# Design review: a minibinder against integration host factor subunit beta

Target, integration host factor subunit beta from Verrucomicrobiota: MPNITKRELAAQIADELNRNGRNLNQLDIVEILQVIVREVTRSLASGKHVMLRNFGVFHIHHSKAKIGRNPKDPAKIVPIPSRPVVKFRPGKELKESMANSNIRRLPVKRMSKSAKKSPAK

Starting design, a 69-residue minibinder: SSSDIIIIIGMIIAYLAIAINLKLGGYDKEEKLEQIQEFIELFEGSNNENAKKFAENLKEIKKKIEEKS

Structure prediction before any mutation:
């Protein structure tokens, strides 16, 4: 189960940011991720949307009530009430940034266009 | 803006979406799989090595959710 996802994500974040000259501790990043989950969950539970301008929107979607079955005891019917479900809709800037990374997959020859942006500082 | 920073933000966002739904419970299996697949496609197409690794982690999560049916 992906308890690994949190630690690996923290390592990936540290790798990207430290490459740009920062010196971030992975354990602090793990704690930040936990706090963000808690705070966004609290805001959504209070009926608010969480907008990340230019990146997308976290919003609450209410799942339809249905009837489920326990996998351990399929003969037993379990009502599943309507529950809040968090969805994220990616925004334009996030989609475009990912698409630009794909374009950089061109053959090894350098693009003739010089980089104007300084290395990340 | 730096594409590396935007990719990091995207990975954080995908993690948050999945983690928050686990805490809320009651997440429909089909909705979980659909959202995870959208994130996989978003990150798998990137040249960033961390985004590709994150996409592989999401594929493992998707597979585990599918196995629980």
């Amino acid at each position: 189960m992906p308890n690994i996802t949190k630690r690996e994500l923290a390592a990936q974040i540290a790798d990207e940011l430290n490459r740009n000259g920062r010196n971030l501790n992975q354990l602090d990043i793990v704690e930040i991720l936990q706090v963000i989950v808690r705070e966004v969950t609290r805001s959504l539970a209070s009926g608010k949307h969480v907008m990340l301008r230019n990146f997308g929107v976290f919003h609450i979607h209410h799942s339809k009530a249905k009837i489920g079955r326990n996998p351990k005891d399929p003969a037993k019917i379990v009502p599943i009430p309507s529950r809040p479900v968090v969805k994220f809709r990616p925004g334009k800037e996030l989609k475009e940034s990912m698409a630009n990374s794909n374009i950089r997959r061109l053959p090894v020859k350098r693009m003739s266009k010089s980089a104007k942006k300084s290395p990340a500082k | 803006s730096s594409s590396d920073i935007i990719i990091i933000i995207g990975m954080i966002i995908a993690y948050l979406a999945i983690a928050i739904n686990l805490k809320l419970g009651g997440y429909d299996k089909e909705e979980k799989l659909e959202q995870i697949q959208e994130f996989i496609e978003l990150f798998e197409g990137s040249n960033n090595e961390n985004a590709k690794k994150f996409a592989e982690n999401l594929k493992e999560i998707k597979k585990k959710i599918e196995e629980k049916s």

The site is a largely hydrophobic surface formed by target helices (Leu9, Ile13, Leu33, Val37, Val40, Leu94, Met98) and strands (Leu52, Phe55, Phe58, Val86, Phe88). The binder lays its first helix along this surface. Its second helix meets target Phe88 and Met98, and its third reaches the target's N-terminal region.

Every structure and binding effect described here is computed, and none has been measured. Each trial makes one or more swaps in the working design, meaning the best design so far, and is judged against it.

## Helix 1 and the loop that follows

Trial 1 makes I8L and M11Q, and modeling suggests that the binder gains affinity for the target. Both positions are in helix 1. Binder Ile8 rests on target Glu16, whereas Leu8 also reaches Gln12 and Ile13. Binder Met11 lies against target Leu9, and Gln11 instead hydrogen-bonds to target Gln12.

Elsewhere, binder Leu24 picks up target Thr41, while binder Ile6 leaves target Phe55, Glu93 and Leu94. Wider packing beside a polar partner plausibly suits this partly polar target helix, though neither swap can be credited alone. Both enter the working design.

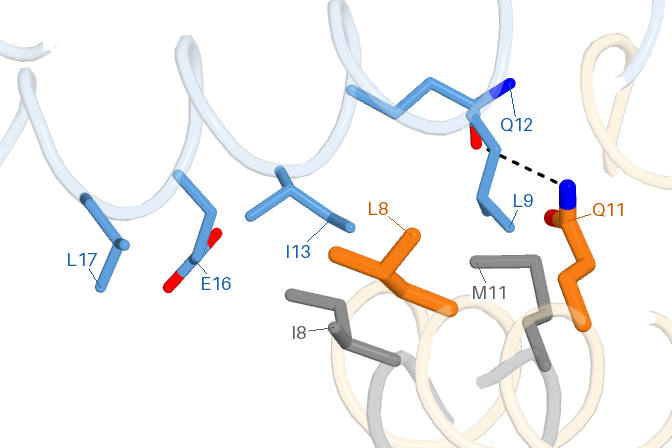
I8L and M11Q near target Leu9, Gln12, Ile13 and Glu16, with old side chains in gray, new ones in orange and target residues in blue. Only one of the repeated predictions is pictured each time, with dashes for its possible hydrogen bonds; some don't hold up in repeat predictions, and the text doesn't count them.

In trial 2, introducing I7A, A17L and A19G is predicted to lower binding sharply. The variant has no dependable placement on the target, so only the old helix 1 contacts can be read. Binder Ile7 grazes target Ser101, Ala17 grazes Phe58, and Ala19 sits on Val37. Leucine may crowd the space by Phe58, and glycine both removes a methyl group and tends to destabilize a helix. The causes cannot be separated, and all three swaps are dropped.

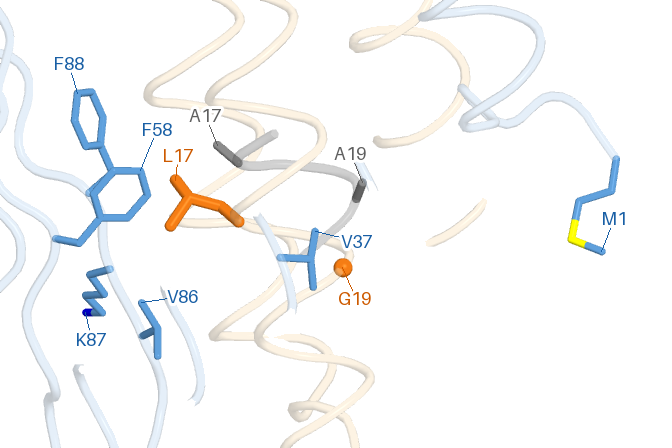
A17L and A19G with target Val37, Phe58 and Val86.

Trial 3 is Y27V, and predicted binding holds steady. In the loop after helix 1, binder Tyr27 only brushes target Pro84, and Val27 is similarly distant from Arg83, Pro84 and Val85. Binder Ile18 also loses its contact with target Met1. The aromatic ring seems to contribute little in this pose, and the working design keeps Tyr27.

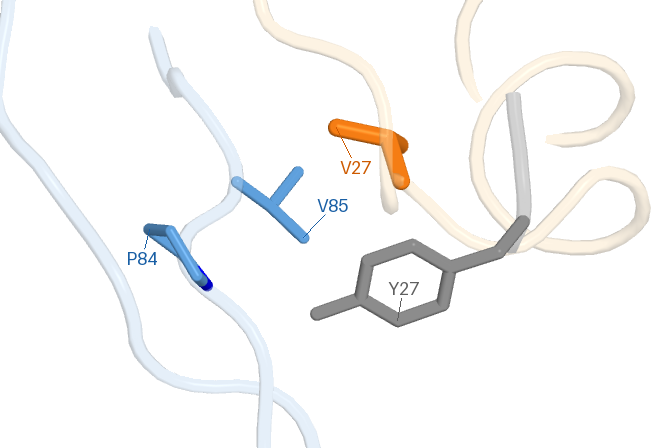
Y27V beside target Pro84 and Val85, with the old binder laid onto the new pose.

## The hydrophobic face of helix 1

With I13K and E31L in trial 4, binding is expected to fall far below that of the working design. Binder Ile13 nestles against target Leu52 and Phe88, while Glu31 in helix 2 just skirts target His61, Val85 and Lys87. No reliable complex emerges for the variant. Lysine is the likelier culprit, since burying a charge among hydrophobic side chains is costly, but the loss of an acid near Lys87 may also matter. Neither swap is kept.

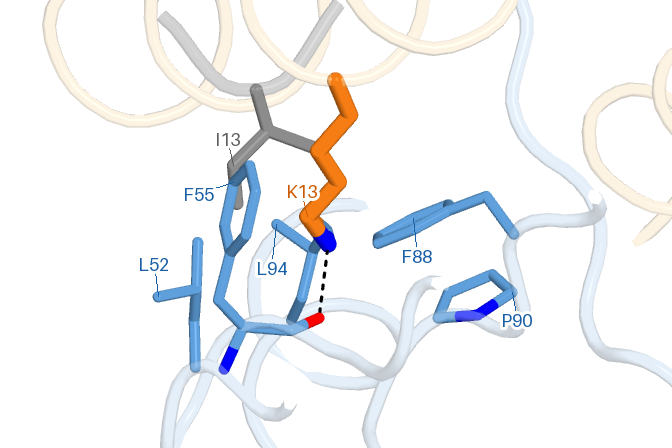
I13K among target Leu52, Phe55, Phe88 and Leu94.

Trial 5 combines I9Q, Y15M and K64A, which I'd call a clear loser for predicted binding, by a wide margin. Binder Ile9 leans on target Phe55, and Tyr15 covers target Met1, Lys6 and Leu9. Binder Lys64, in helix 3, has no consistent partner. The variant cannot be placed with confidence, perhaps because it puts a polar amide against Phe55 and replaces a broad ring with a flexible chain. The working design is unchanged.

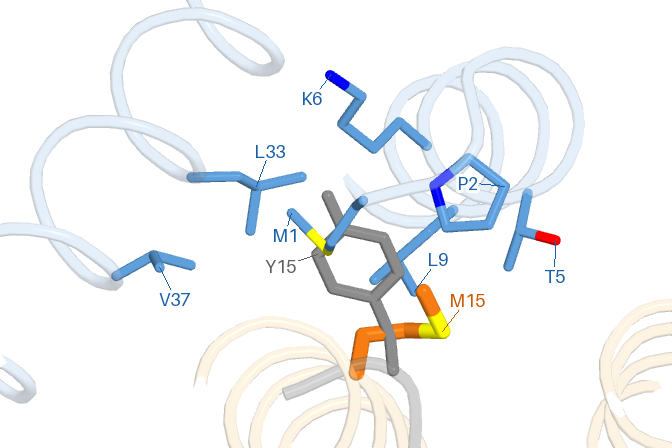
Y15M with target Met1, Lys6, Leu9 and Val37.

The Y15D variant of trial 6 is predicted to bind the target far worse. It too lacks a credible binding pose, and here a single swap is responsible. Aspartate is short, charged and unfavorable in a helix, so it probably cannot replace the surface that binder Tyr15 presents to target Met1, Leu9 and the aliphatic part of Lys6. Even a nearby lysine does not make an acid welcome. Tyr15 stays.

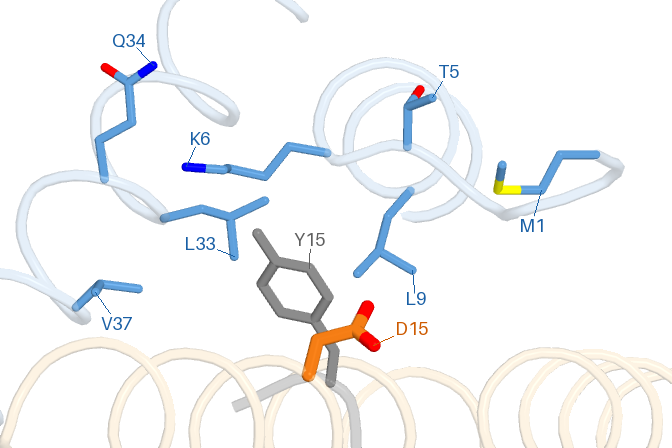
Y15D with target Met1, Lys6, Leu9 and Leu33.

## The binder's ends and helix 3

Trial 7 makes S3K, N57Q and S69Q, and the modeled binder gains affinity. At the start of helix 1, binder Ser3 has no regular contact, but the longer Lys3 reaches target Ser101 and Ile103. In helix 3, binder Asn57 hydrogen-bonds to target Glu8, a bond that Gln57 does not make in this model. Binder position 69 stays clear of the target with either residue.

The pose also shifts. Binder Glu31 gains a hydrogen bond to target Ser63, and binder Ser46 packs against target Met98 and bonds to its backbone. Meanwhile binder Ile18, Asn50 and Phe54 let go of target Met1, Gln12 and Thr5, respectively. The benefit may come from this reseating as much as from any one side chain. All three swaps carry forward.

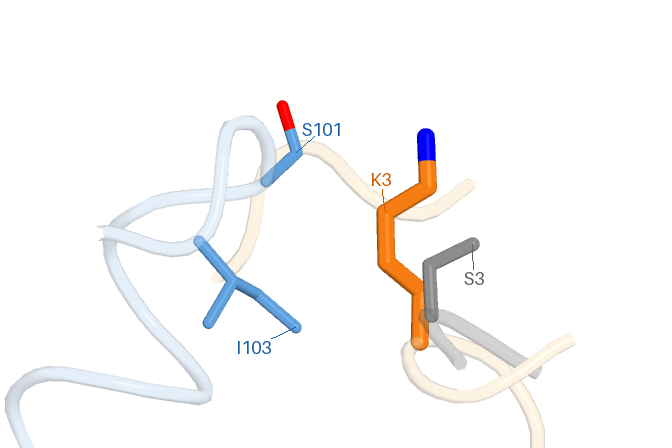
S3K beside target Ser101 and Ile103.

## Contacts around target Val37, Phe58 and Val86

In trial 8, introducing I20L is expected to weaken binding severely. Binder Ile20 in helix 1 fits among target Val37, Val40, Thr41 and Val86, while the Leu20 variant finds no convincing pose. Leucine has the same size and similar hydrophobicity but branches one carbon farther from the backbone. This pocket therefore appears to select for shape, and Ile20 is retained.

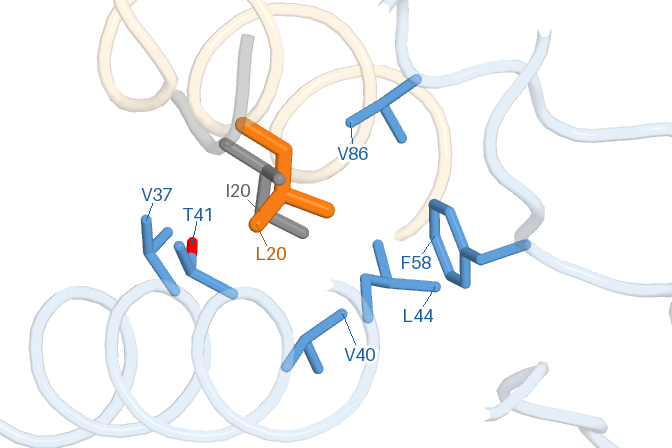
I20L among target Val37, Val40, Thr41 and Val86.

Trial 9 brings Q11E, Q35M and I61V, and computed binding deteriorates sharply. At this stage binder Gln11 is only in light contact with target Leu9 and Gln12. Binder Gln35 in helix 2 hydrogen-bonds to the backbone of target Val86, and Ile61 in helix 3 rests on target Pro2.

The variant's placement is too uncertain to interpret. Methionine cannot reproduce the amide's bond to the strand, glutamate adds a charge near target Glu8 and Glu16, and valine has less reach than isoleucine. Any of these could contribute, and none is kept.

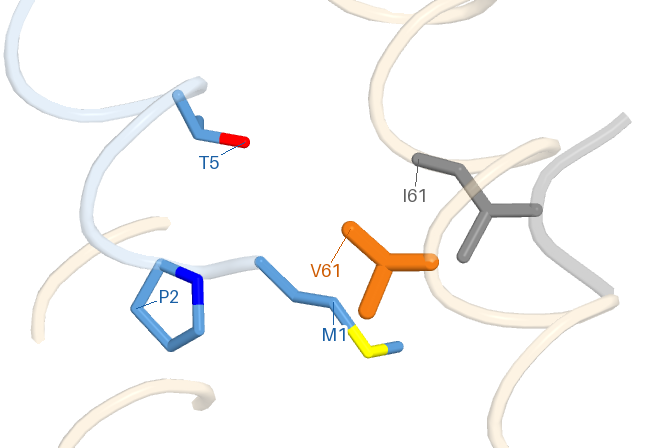
I61V beside target Met1, Pro2 and Thr5.

Once Q11L, L16M and N21L are made in trial 10, binding is expected to drop steeply. Binder Leu16 packs against target Ile36 and Phe58, Asn21 touches target Val86 and hydrogen-bonds to its backbone, and Gln11 remains peripheral. The model gives no trustworthy pose for the variant. Leucine at position 21 would remove a polar partner from the target backbone, although the longer methionine or the loss of Gln11 could also be at fault. The set is discarded.

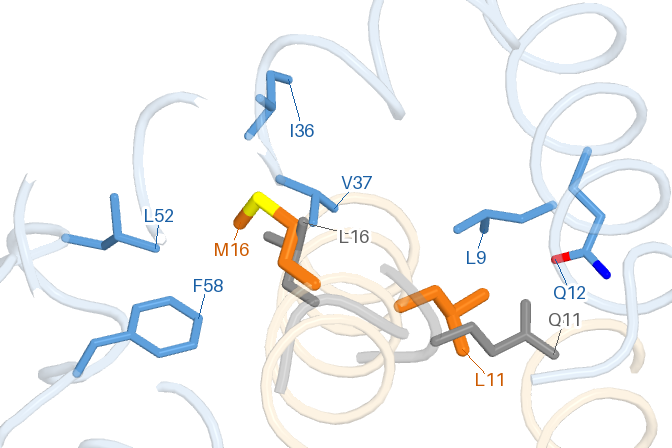
L16M and Q11L with target Leu9, Gln12, Ile36 and Phe58.

Trial 11 is L16T alone, and I'd call it a winner for predicted binding. Binder Thr16 keeps leucine's contact with target Phe58 and exchanges Ile36 for Val37 and Val40. Along the same helix, binder Gln11, Ile12 and Tyr15 now pack on target Leu9, Leu33 and Met1, respectively. Binder Ile20 loses target Thr41, and Glu31 loses its bond to target Ser63.

A smaller, beta-branched side chain may let the helix settle more snugly, which would outweigh those losses. Thr16 joins the working design.

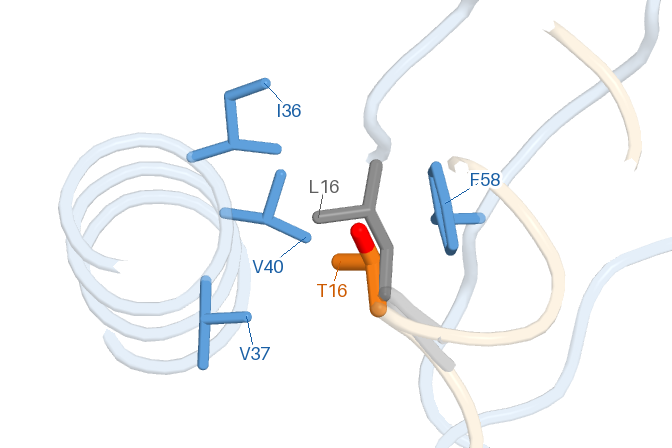
L16T among target Ile36, Val37, Val40 and Phe58.

## The loop and the flanks of helix 1

The G26Y variant of trial 12 is predicted to bind the target better. Binder Gly26, in the loop, grazes target Arg83, yet Tyr26 makes no persistent contact, so direct packing does not explain the gain. Nearby, binder Asp28 comes to rest on target Val85, and binder Glu31 trades packing on target Ser63 for a hydrogen bond to His61. Replacing glycine may restrict the loop in a useful way. Tyr26 is adopted.

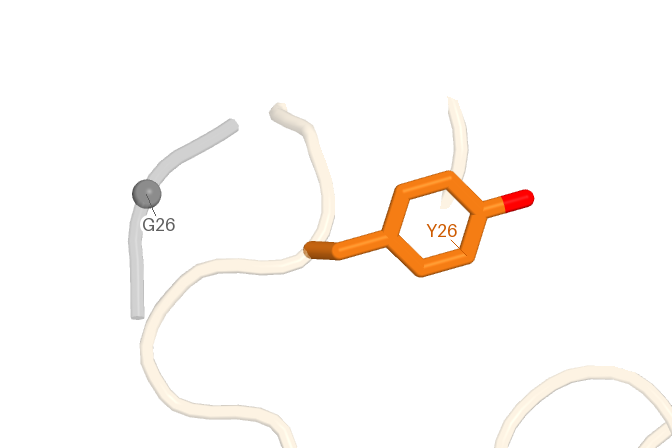
G26Y with the old binder laid onto the new pose and no target residue close enough to be drawn.

Trial 13 makes I9V, Y27D and F43L, and modeling suggests a large loss of affinity. Binder Val9 still meets target Phe55, and Leu43 in helix 2 still meets target Met98, though both side chains are smaller than before. Binder Tyr27 by now lies against target Arg83, whereas Asp27 engages nothing.

Binder Tyr26 takes over Arg83, and Asp28 forms a salt bridge with target Lys66, but the Asp28 contact with target Val85 and the Glu31 bond to target His61 disappear. Thinner packing and a rearranged loop are both plausible causes. These swaps are left behind.

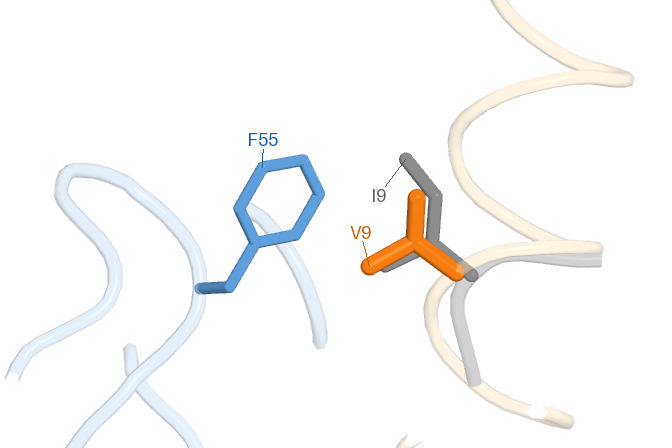
I9V against target Phe55.

In trial 14, introducing I5L is predicted to lower binding. Near the start of helix 1, binder Ile5 packs against target Glu16, which Leu5 hardly reaches. The distant contacts of binder Asp28 with target Val85 and binder Glu31 with target His61 are lost as well. The changed branching may loosen this end of the helix, and the working design keeps Ile5 after this trial.

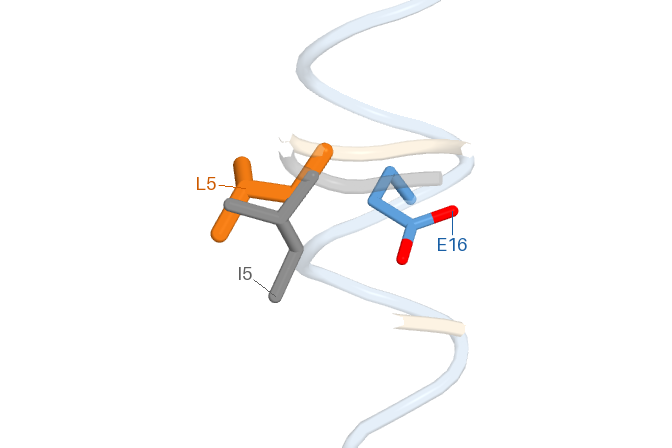
I5L beside target Glu16.

Trial 15 combines I5L with G10A and A19E, and computed binding improves over the working design. Binder Leu5 again only grazes target Glu16, and binder Asp28 again loses target Val85. However, Ala10 places a methyl group on target Met98, where glycine has no stable contact. Binder Glu19 preserves alanine's packing on target Val37 and extends to Met1, touching it and hydrogen-bonding to its backbone.

Since I5L alone is unfavorable, the gain probably comes from G10A, A19E or both. Alanine also favors a helix more than glycine does. All three swaps carry forward.

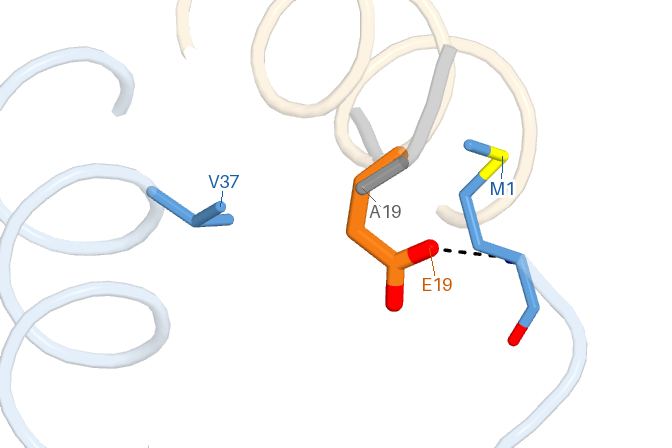
A19E with target Met1 and Val37.

## The center of helix 1 and the target strand

With T16V in trial 16, binding is expected to stay level with the working design. Binder Val16 meets target Val37, Val40 and Phe58, just as Thr16 does, although neighboring Ala17 loses its contact with Phe58. Valine has nearly the shape of threonine without the hydroxyl, which suggests that compact shape matters more here than polarity. Thr16 remains.

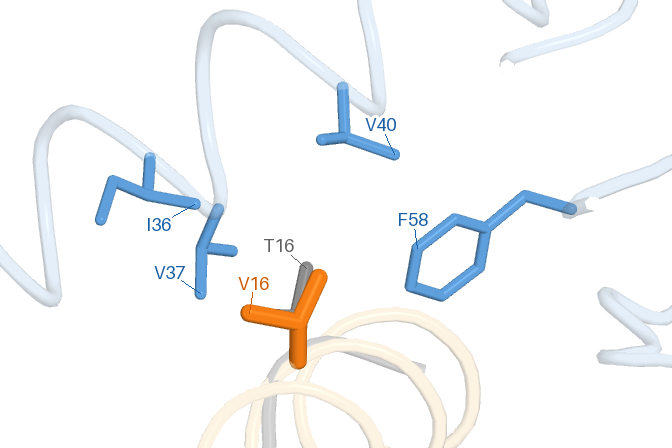
T16V among target Ile36, Val37, Val40 and Phe58.

Trial 17 makes L24M and K32L, which I'd call a gain for predicted binding. At the end of helix 1, binder Leu24 only skims target Pro84 and Val86, while the longer Met24 settles on Pro84. In helix 2, binder position 32 stays at the fringe of target Val85 as either lysine or leucine.

Binder Asp28 gains a backbone-to-backbone hydrogen bond with target Pro84, and binder Glu31 now packs on target His61 and Lys87. The region seems to close more tightly against the strand, though the two swaps are not tested separately. Both are kept.

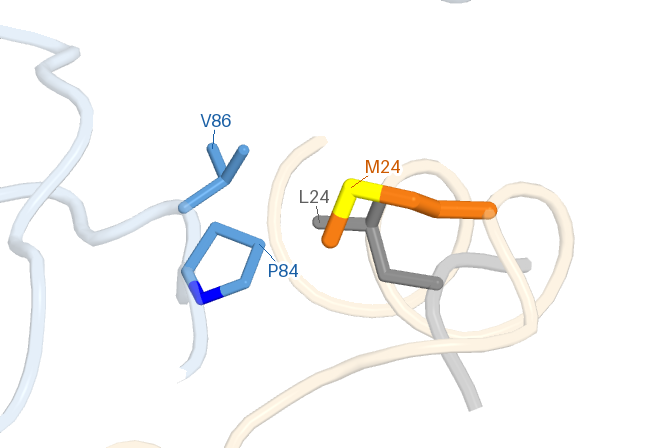
L24M beside target Pro84 and Val86.

## The assembled interface

The best design overall comes from trial 17 and carries S3K, I5L, I8L, G10A, M11Q, L16T, A19E, L24M, G26Y, K32L, N57Q and S69Q. It is predicted to bind far better than the starting design, and its interface is modeled with confidence.

Final design: SSKDLIILIAQIIAYTAIEINLKMGYYDKEELLEQIQEFIELFEGSNNENAKKFAEQLKEIKKKIEEKQ

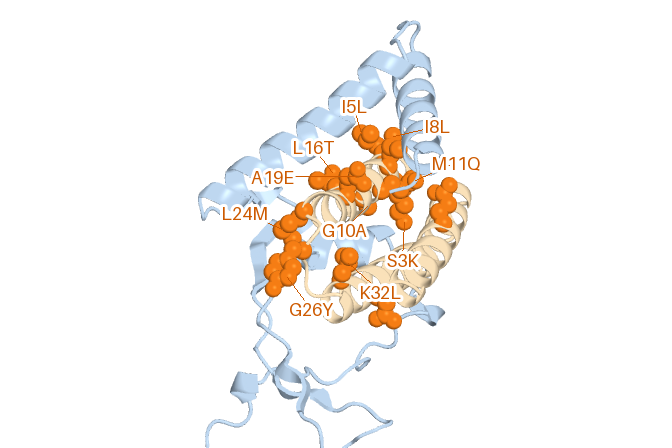
The whole final complex, with the target in pale blue, the binder in pale orange and side chains that differ from the start as orange spheres.

## What this target wants from a binder

The predictions favor a helix whose side chains closely match the shape of the target's hydrophobic surface. The firmest evidence comes from single swaps. Binder position 20 prefers isoleucine to leucine against target Val40 and Val86. Position 16 prefers a small beta-branched residue, threonine or valine, against target Val37, Val40 and Phe58. Position 15 is far better served by tyrosine than by aspartate over target Met1, Lys6 and Leu9.

Combined swaps and the final model support, less directly, hydrophobic residues at binder positions 8, 9 and 13, facing target Ile13, Phe55 and Phe88, respectively. They also favor alanine at positions 10 and 17, beside target Met98 and Phe58, and methionine at position 24 on target Pro84.

Around this core, the models favor polar groups with specific partners. Binder Asn21 and Gln35 bond to the target backbone at Val86 and Phe88, Glu19 reaches the backbone of Met1, and Gln11 pairs with Gln12. In the final model, binder Glu30, Glu31 and Lys53 also form salt bridges with target Lys66, Lys87 and Glu8.

The predictions argue against aspartate at binder position 15 and leucine at position 20. With less certainty, they also disfavor a buried charge at position 13, extra bulk at 17, and hydrophobic replacements for the amides at 21 and 35.